# Design review: a minibinder for a Gordonia AraC effector-binding domain protein

The starting design was a 65-residue minibinder with four strands followed by a helix. The prediction could not settle how it sat on its target, an AraC effector-binding domain-containing protein from Gordonia.

Target sequence, possibly one domain of the protein: MPLLTQEPQITSVDAEQLALIRATVTFDALRGFYDDAFGRLPAAIASSGLAITGPPRGLTFGLPTDTIDVGVGFPVDGVVEVTDDVAPFQTPGCRAVTYDHRGNYDYLSDVYAELFAWIADHSLVRGDVVWEIYLTQPTPDADPEDMITQIVVPVSDAV

Starting binder: MRVRKILEARDSRVVLEFFLSDEGRWFLKTTRFKDGKSRVEVKERSPEEVLYVIAAAGHFVYYNR

Modelled complex:
């Protein structure tokens, strides 16, 4: 069964203003980083007098080594004040490949592998920053099979 | 070739384990649990593929908070 259940889309995405926590972490610290960042950002945003304007994003910068450069961000209606490791960040307005993944993580690595093969097959070159938008809100009643994450990959034409 | 476990992501139905060898090769071990049984699969992954699974780890943490 193909893991890409729908065709990826090539589209223009707007720049978005985020409040971001970003760190270079070891892989064993990755889960703790995400949990801490998702937990702290809403209060930090409110303390800056700002509102969250959409779902959170998970960001990855560059390629991994024995560490990985990652971020968690929420879109906001202004520029957050820098406090500790909370800082403003703007995702680029750019041409991007997007894909909405529905369901849990059963085949997640294969979905990403197929998506990147699709990008290469369409003569596109991906950028160094990739992010996910967590489109559904987790609730106690939510079916994990109905959770949707949009993958966003900036691209340019292959030379 | 020696391998070191780099990352584990787990819920009630799946365990993902990433390994890095001393030669810089990545391996993904996936264990899936269904009806009291488990199934194990191991695949070599490129660094780019590992990056994107790691990026999706935020999805895993967010929806399993």
């Amino acid at each position: 069964m193909p893991l890409l259940t729908q065709e990826p889309q090539i589209t223009s995405v707007d720049a978005e203003q985020l409040a971001l926590i970003r760190a270079t972490v070891t892989f064993d610290a990755l889960r703790g980083f995400y949990d801490d960042a998702f937990g702290r950002l809403p209060a930090a945003i409110a303390s800056s007098g700002l509102a969250i304007t959409g779902p959170p994003r998970g960001l990855t910068f560059g390629l991994p080594t024995d560490t990985i450069d990652v971020g968690v961000g929420f879109p906001v209606d202004g520029v957050v004040e820098v406090t500790d490791d909370v800082a403003p960040f703007q995702t680029p307005g750019c041409r991007a490949v997007t894909y909405d993944h529905r369901g849990n993580y059963d085949y997640l690595s294969d979905v990403y592998a197929e998506l990147f093969a699709w990008i290469a097959d369409h003569s596109l070159v991906r950028g160094d920053v990739v992010w996910e938008i967590y489109l559904t809100q987790p609730t106690p009643d939510a079916d994990p099979e109905d959770m949707i994450t949009q993958i966003v990959v900036p691209v340019s034409d292959a030379v | 070739m020696r391998v070191r476990k780099i990352l584990e992501a787990r819920d009630s139905r799946v365990v993902l384990e990433f390994f890095l060898s001393d030669e810089g090769r990545w391996f993904l071990k996936t264990t899936r649990f269904k009806d009291g049984k488990s199934r194990v699969e191991v695949k070599e992954r490129s660094p780019e593929e590992v990056l994107y699974v790691i990026a999706a780890a935020g999805h895993f943490v967010y929806y399993n908070r």

All structures and binding outcomes here were computed, and none was measured. Target residues are labelled as such; all others belong to the binder.

## Mutant 1

Arg10 to Tyr in the first strand and Ile54 to Tyr in the helix left predicted affinity about the same. Neither design had a reliable placement from which to judge the new rings, and the start was kept.

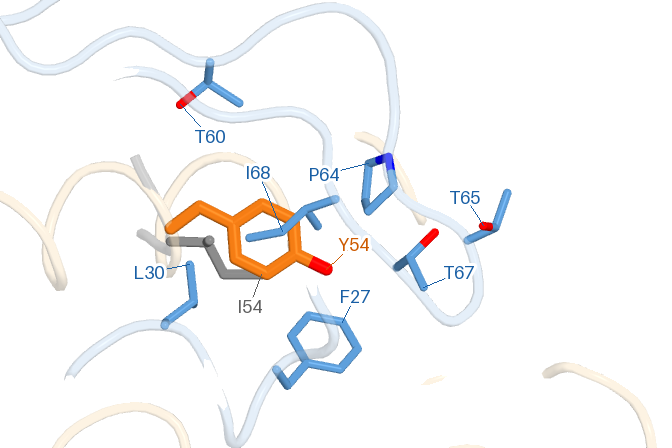
Ile54 to Tyr near target Phe27, Leu30 and Ile68, with the old side chain gray, the new one orange and target residues blue. The close-ups each come from a single predicted structure, whose polar contacts are dashed; a bond that most other predictions lack is treated as absent in the text.

## Mutant 2

Leu51 to His and Tyr62 to Leu, both in the helix, came out behind the start in the prediction. One added polarity and the other removed a ring, but without a dependable pose, contacts could not explain the loss.

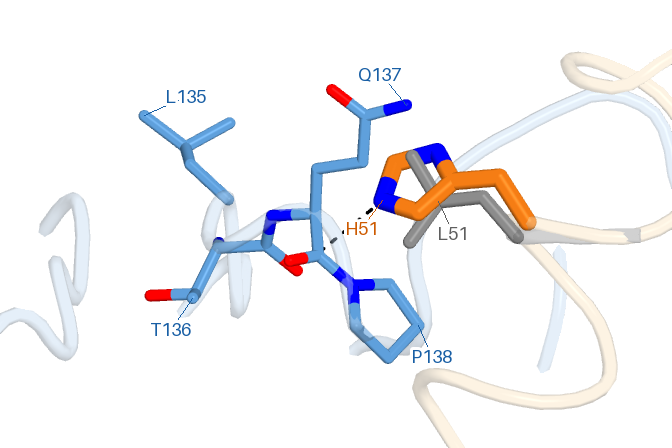
Leu51 to His near target Leu135 to Pro138, with the old binder laid onto the new pose.

## Mutant 3

Leu20 to Arg, in the second strand, increased predicted affinity. The binder now took a defined position, with Arg20 forming a salt bridge to Asp66 in a target loop. Leucine cannot pair with a charge, so this link probably helped locate the sheet. This became the best design so far.

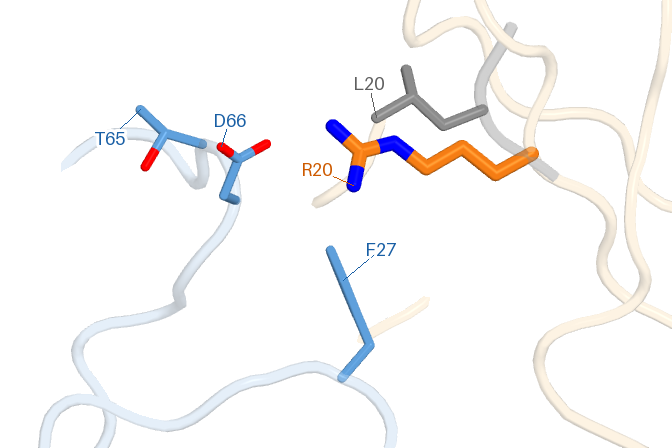
Leu20 to Arg beside target Phe27, Thr65 and Asp66.

## Mutant 4

The helix mutations Glu48 to Lys and Phe60 to Tyr had a strongly negative predicted effect relative to the Arg20 design. Glu48 had rested on target Pro64 and paired with target Arg126, while Phe60 lay against target Met147. The mutant had no clear pose. Repulsion between lysine and that arginine was a plausible cause, though neither mutation was tested alone.

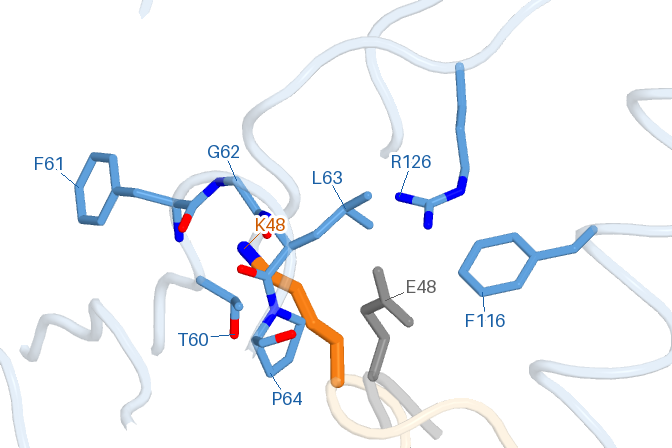
Glu48 to Lys near target Pro64 and Arg126, overlaid on the earlier pose.

## Mutant 5

With Arg32 to Pro in the third strand and Val61 to Pro in the helix, predicted affinity decreased sharply. Arg32 had made a salt bridge to target Asp106 and a hydrogen bond to target Tyr107; Val61 had only grazed target Arg31. Placement became uncertain. Proline lacks a backbone NH, so it may have disrupted the strand and helix as well as removing those contacts.

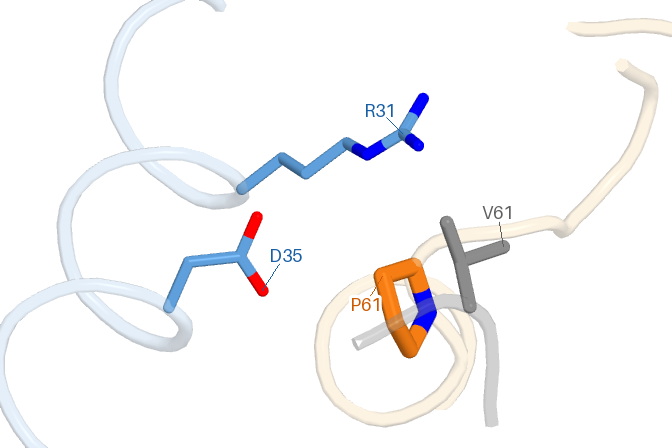
Val61 to Pro beside target Arg31 and Asp35.

## Mutant 6

Arg45 to Ser and Tyr63 to Leu came out far behind in the prediction. From the loop before the helix, Arg45 had hydrogen-bonded to target Ser109 and paired with target Asp110. Tyr63, near the helix end, had leaned on target Pro138. Losing the charge, the ring or both could explain why no firm pose remained.

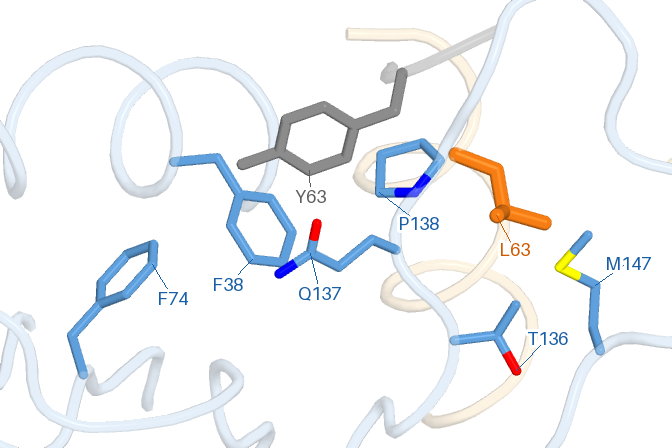
Tyr63 to Leu among target Phe38, Pro138 and Met147.

## Mutant 7

Tyr62 to Ala decreased predicted affinity. The tyrosine had covered Phe38 and Gly39 on a target helix, and without it the pose was unresolved. Glycine leaves a flat patch that suits a ring, and alanine was probably too short to reach it.

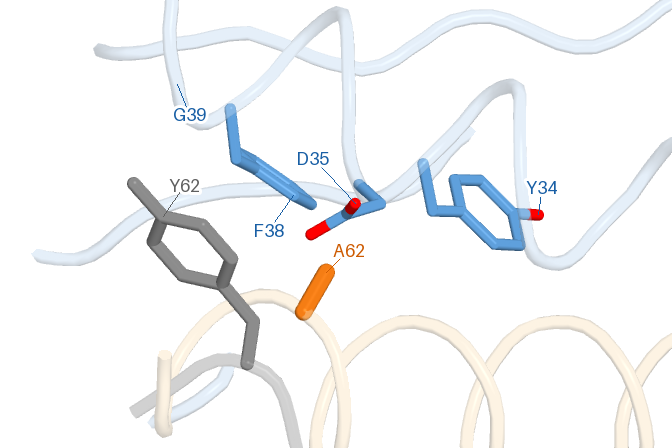
Tyr62 to Ala beside target Phe38 and Gly39.

## Mutant 8

For Glu49 to Lys, early in the helix, the predicted effect was strongly negative. Glu49 had sat against target Ala113, and the mutant could not be placed reliably. That contact did not explain so large a loss, although the charge reversal may have mattered.

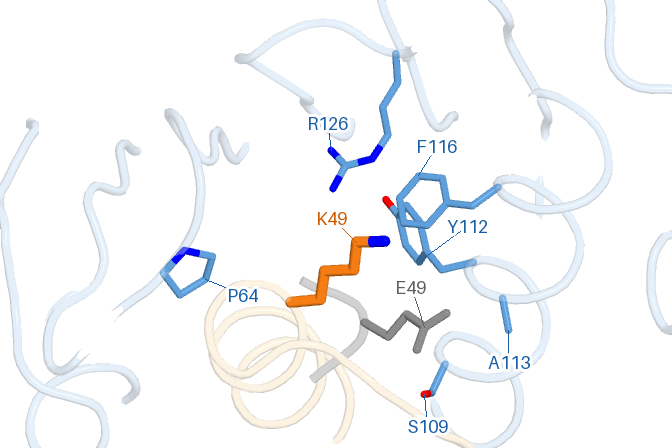
Glu49 to Lys near target Ala113 and Arg126, overlaid on the earlier pose.

## Mutant 9

Combining Tyr63 to Asp with Arg65 to Lys put the mutant behind in the prediction. Its pose was doubtful. The terminal Arg65 had held no lasting contact, so suspicion fell more on Asp63, a short, charged substitute for the ring against target Pro138.

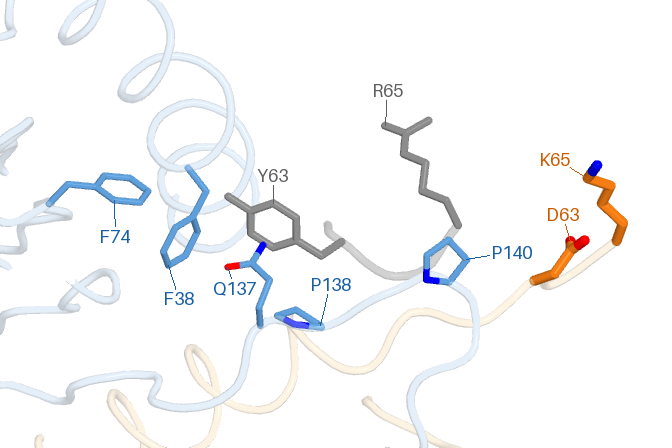
Tyr63 to Asp and Arg65 to Lys near target Pro138 and Pro140, overlaid on the earlier pose.

## Mutant 10

Tyr62 to Ser had a negative predicted effect. Like alanine, serine left the binder without a settled position. A small hydroxyl-bearing residue was no substitute, suggesting that target Phe38 and Gly39 favored the ring's bulk.

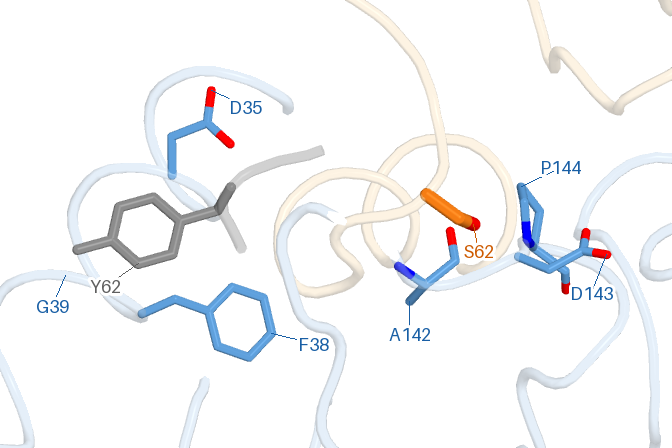
Tyr62 to Ser near target Phe38 and Gly39, overlaid on the earlier pose.

## Mutant 11

After Lys43 to His and Arg65 to Thr, predicted affinity decreased. Lys43, in the fourth strand, had formed a salt bridge with target Asp110, whereas Arg65 had no consistent partner. Shorter, mostly neutral histidine probably could not keep that bridge, though the new pose was too uncertain to tell.

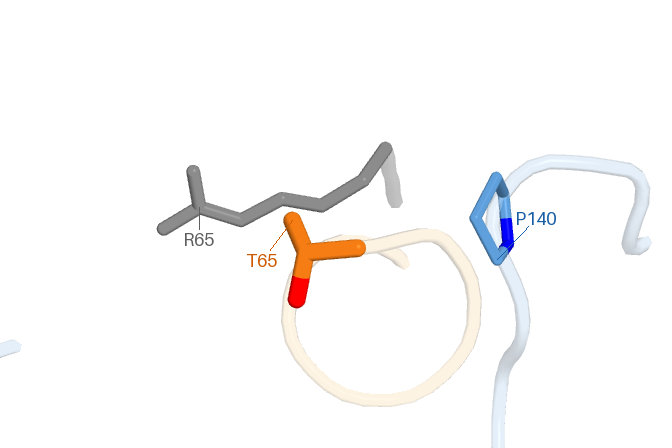
Arg65 to Thr near target Pro140, overlaid on the earlier pose.

## Mutant 12

Glu49 to Ile with Ala57 to Gly came out behind in the prediction. These helix residues had touched target Ala113 and Tyr105 respectively, and no trustworthy pose survived. Branched isoleucine and flexible glycine both favor helices less than the residues they replaced, so either may have contributed.

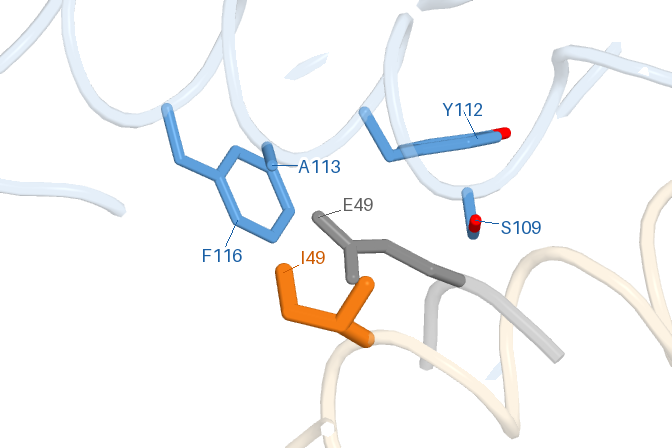
Glu49 to Ile beside target Tyr112, Ala113 and Phe116.

## Mutant 13

The predicted effect of Glu49 to Ala plus Tyr63 to Phe was negative. Both replacements could in principle have kept the packing on target Ala113 and Pro138, yet the placement became unclear. The missing carboxylate or hydroxyl may therefore have mattered. The Arg20 design remained the best design so far.

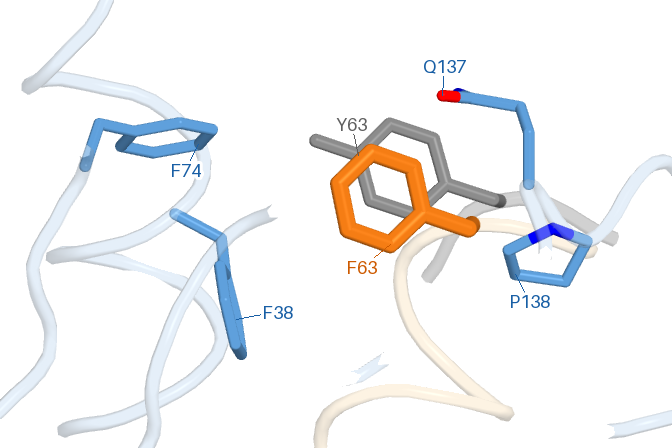
Tyr63 to Phe near target Phe38, Gln137 and Pro138.

## Mutant 14

Tyr52 to Gly and Phe60 to Arg, both in the helix, greatly increased predicted affinity. Tyr52 had pressed against target Thr60, Tyr112 and Val130; glycine only brushed target Leu108, Ser109 and Tyr112. Position 60 moved from target Met147 to target Tyr105, despite the like charge of target Arg31 nearby.

Elsewhere, Leu7 gained packing on target Phe27 and Leu30, and Asp11 switched its hydrogen bond from target Asn104 to target Tyr105. Removing a bulky ring may have let the binder reseat, but neither mutation was isolated. Both were carried forward with Arg20.

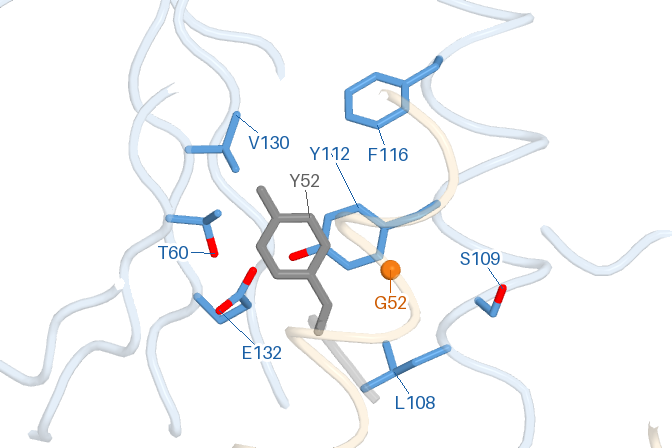
Tyr52 to Gly among target Thr60, Leu108, Tyr112 and Val130.

## Mutant 15

Arg32 to Phe and Arg45 to Trp came out far behind the best design so far in the prediction. The salt bridges to target Asp106 and Asp110 vanished: Phe32 found no stable partner, and Trp45 kept only packing on target Ser109. Glu49 also came close to the like-charged target Asp110. Aromatic bulk seemed a poor replacement for positive charge along this acidic stretch.

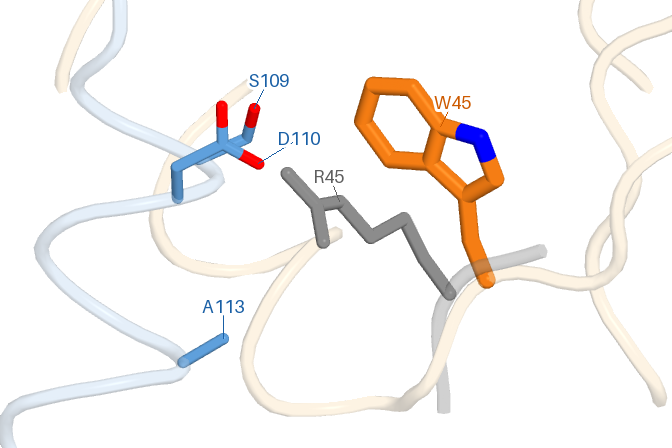
Arg45 to Trp beside target Ser109, Asp110 and Ala113.

## Mutant 16

With Ile6 to Ala in the first strand and Ala57 to Gly, predicted affinity decreased steeply. Ala6 still touched target Phe27 and added a backbone hydrogen bond to target Asp28. Ala57 had nestled against target Leu30 and Tyr34, but glycine scarcely reached the latter. Despite some new contacts elsewhere, the links from Glu48 to target Arg126 and from His59 to target Thr149 were lost. Less nonpolar surface or a looser helix could have been responsible.

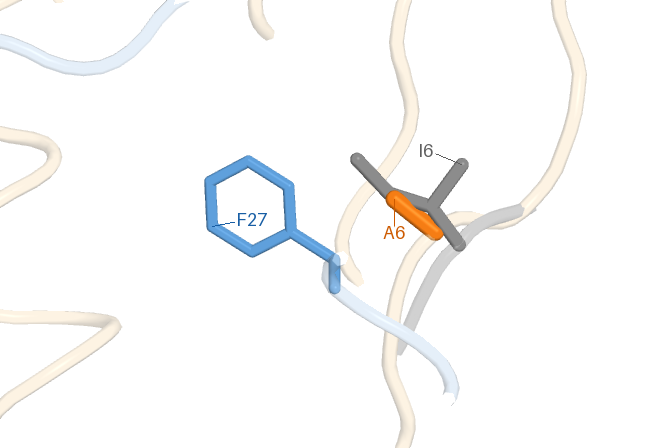
Ile6 to Ala beside target Phe27.

## Mutant 17

Ile6 to Phe together with Gly52 to Thr had a large negative predicted effect. Phe6 stayed on target Phe27, and Thr52 packed against target Tyr112 and Phe116. The helix gained contacts, but Leu16 left target Asp106 and Arg20 lost its hydrogen bond to the backbone of target Thr65. Added bulk at either site may have shifted the sheet.

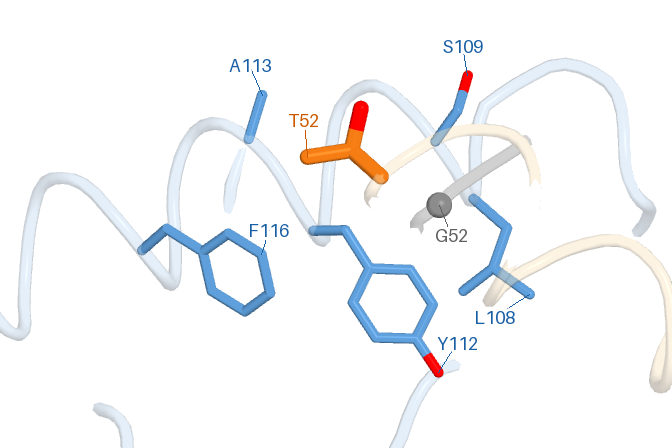
Gly52 to Thr near target Ser109, Tyr112 and Phe116.

## Mutant 18

Ala9 to Ile in the first strand and Leu51 to Val in the helix came out ahead in the prediction. Position 9 stayed on target Tyr105, now with a larger nonpolar side chain. Val51 kept target Thr60 and Phe116 while exchanging target Leu63 for target Tyr112 and Val130. Asp11 and Val14 gained backbone hydrogen bonds with target Tyr105, although Arg32 lost its bond to the backbone of target Asp106. A closer fit at either site could explain the gain, and both mutations were kept.

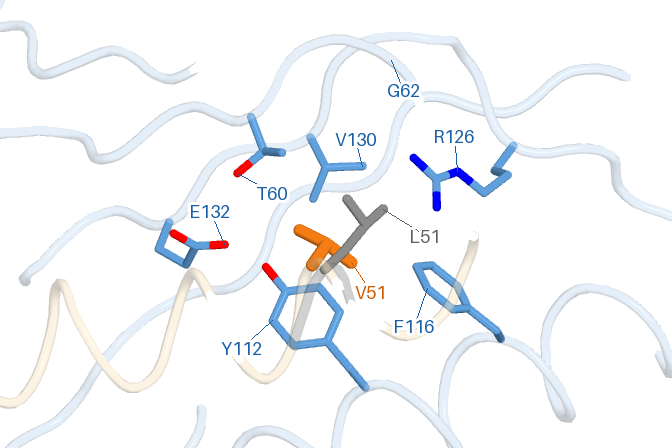
Leu51 to Val among target Thr60, Tyr112, Phe116 and Val130.

## The resulting design and the target's preferences

Mutant 18 was the best overall, far ahead of the start in the prediction. It combined Ala9 to Ile, Leu20 to Arg, Leu51 to Val, Tyr52 to Gly and Phe60 to Arg.

Final binder: MRVRKILEIRDSRVVLEFFRSDEGRWFLKTTRFKDGKSRVEVKERSPEEVVGVIAAAGHRVYYNR

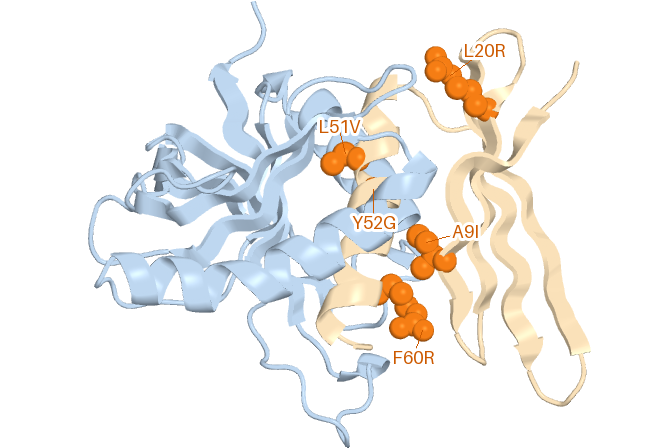
The whole final complex, with the target pale blue, the binder pale orange and side chains differing from the start as orange spheres.

The predictions favored positive side chains facing the target's acids: Arg20 at target Asp66, Arg32 at target Asp106, and Lys43 and Arg45 at target Asp110. Of these, only position 20 was tested alone.

Along the helix, they favored compact residues: Val51 against target Tyr112 and Phe116, glycine at 52, and Ala57 against target Leu30 and Tyr34. Ile9 and Arg60 supplied packing around target Tyr105. These preferences all came from paired mutations. At the helix end, tyrosines were preferred at 62 and 63. In the final design, both met target Tyr134 and Pro138, and Tyr63 also hydrogen-bonded to target Thr136.

The predictions most directly disfavored small residues at 62 and lysine at 49. Paired mutations also argued against lysine at 48, glycine at 57, proline within a strand or helix, and neutral replacements for the basic residues facing the target's aspartates.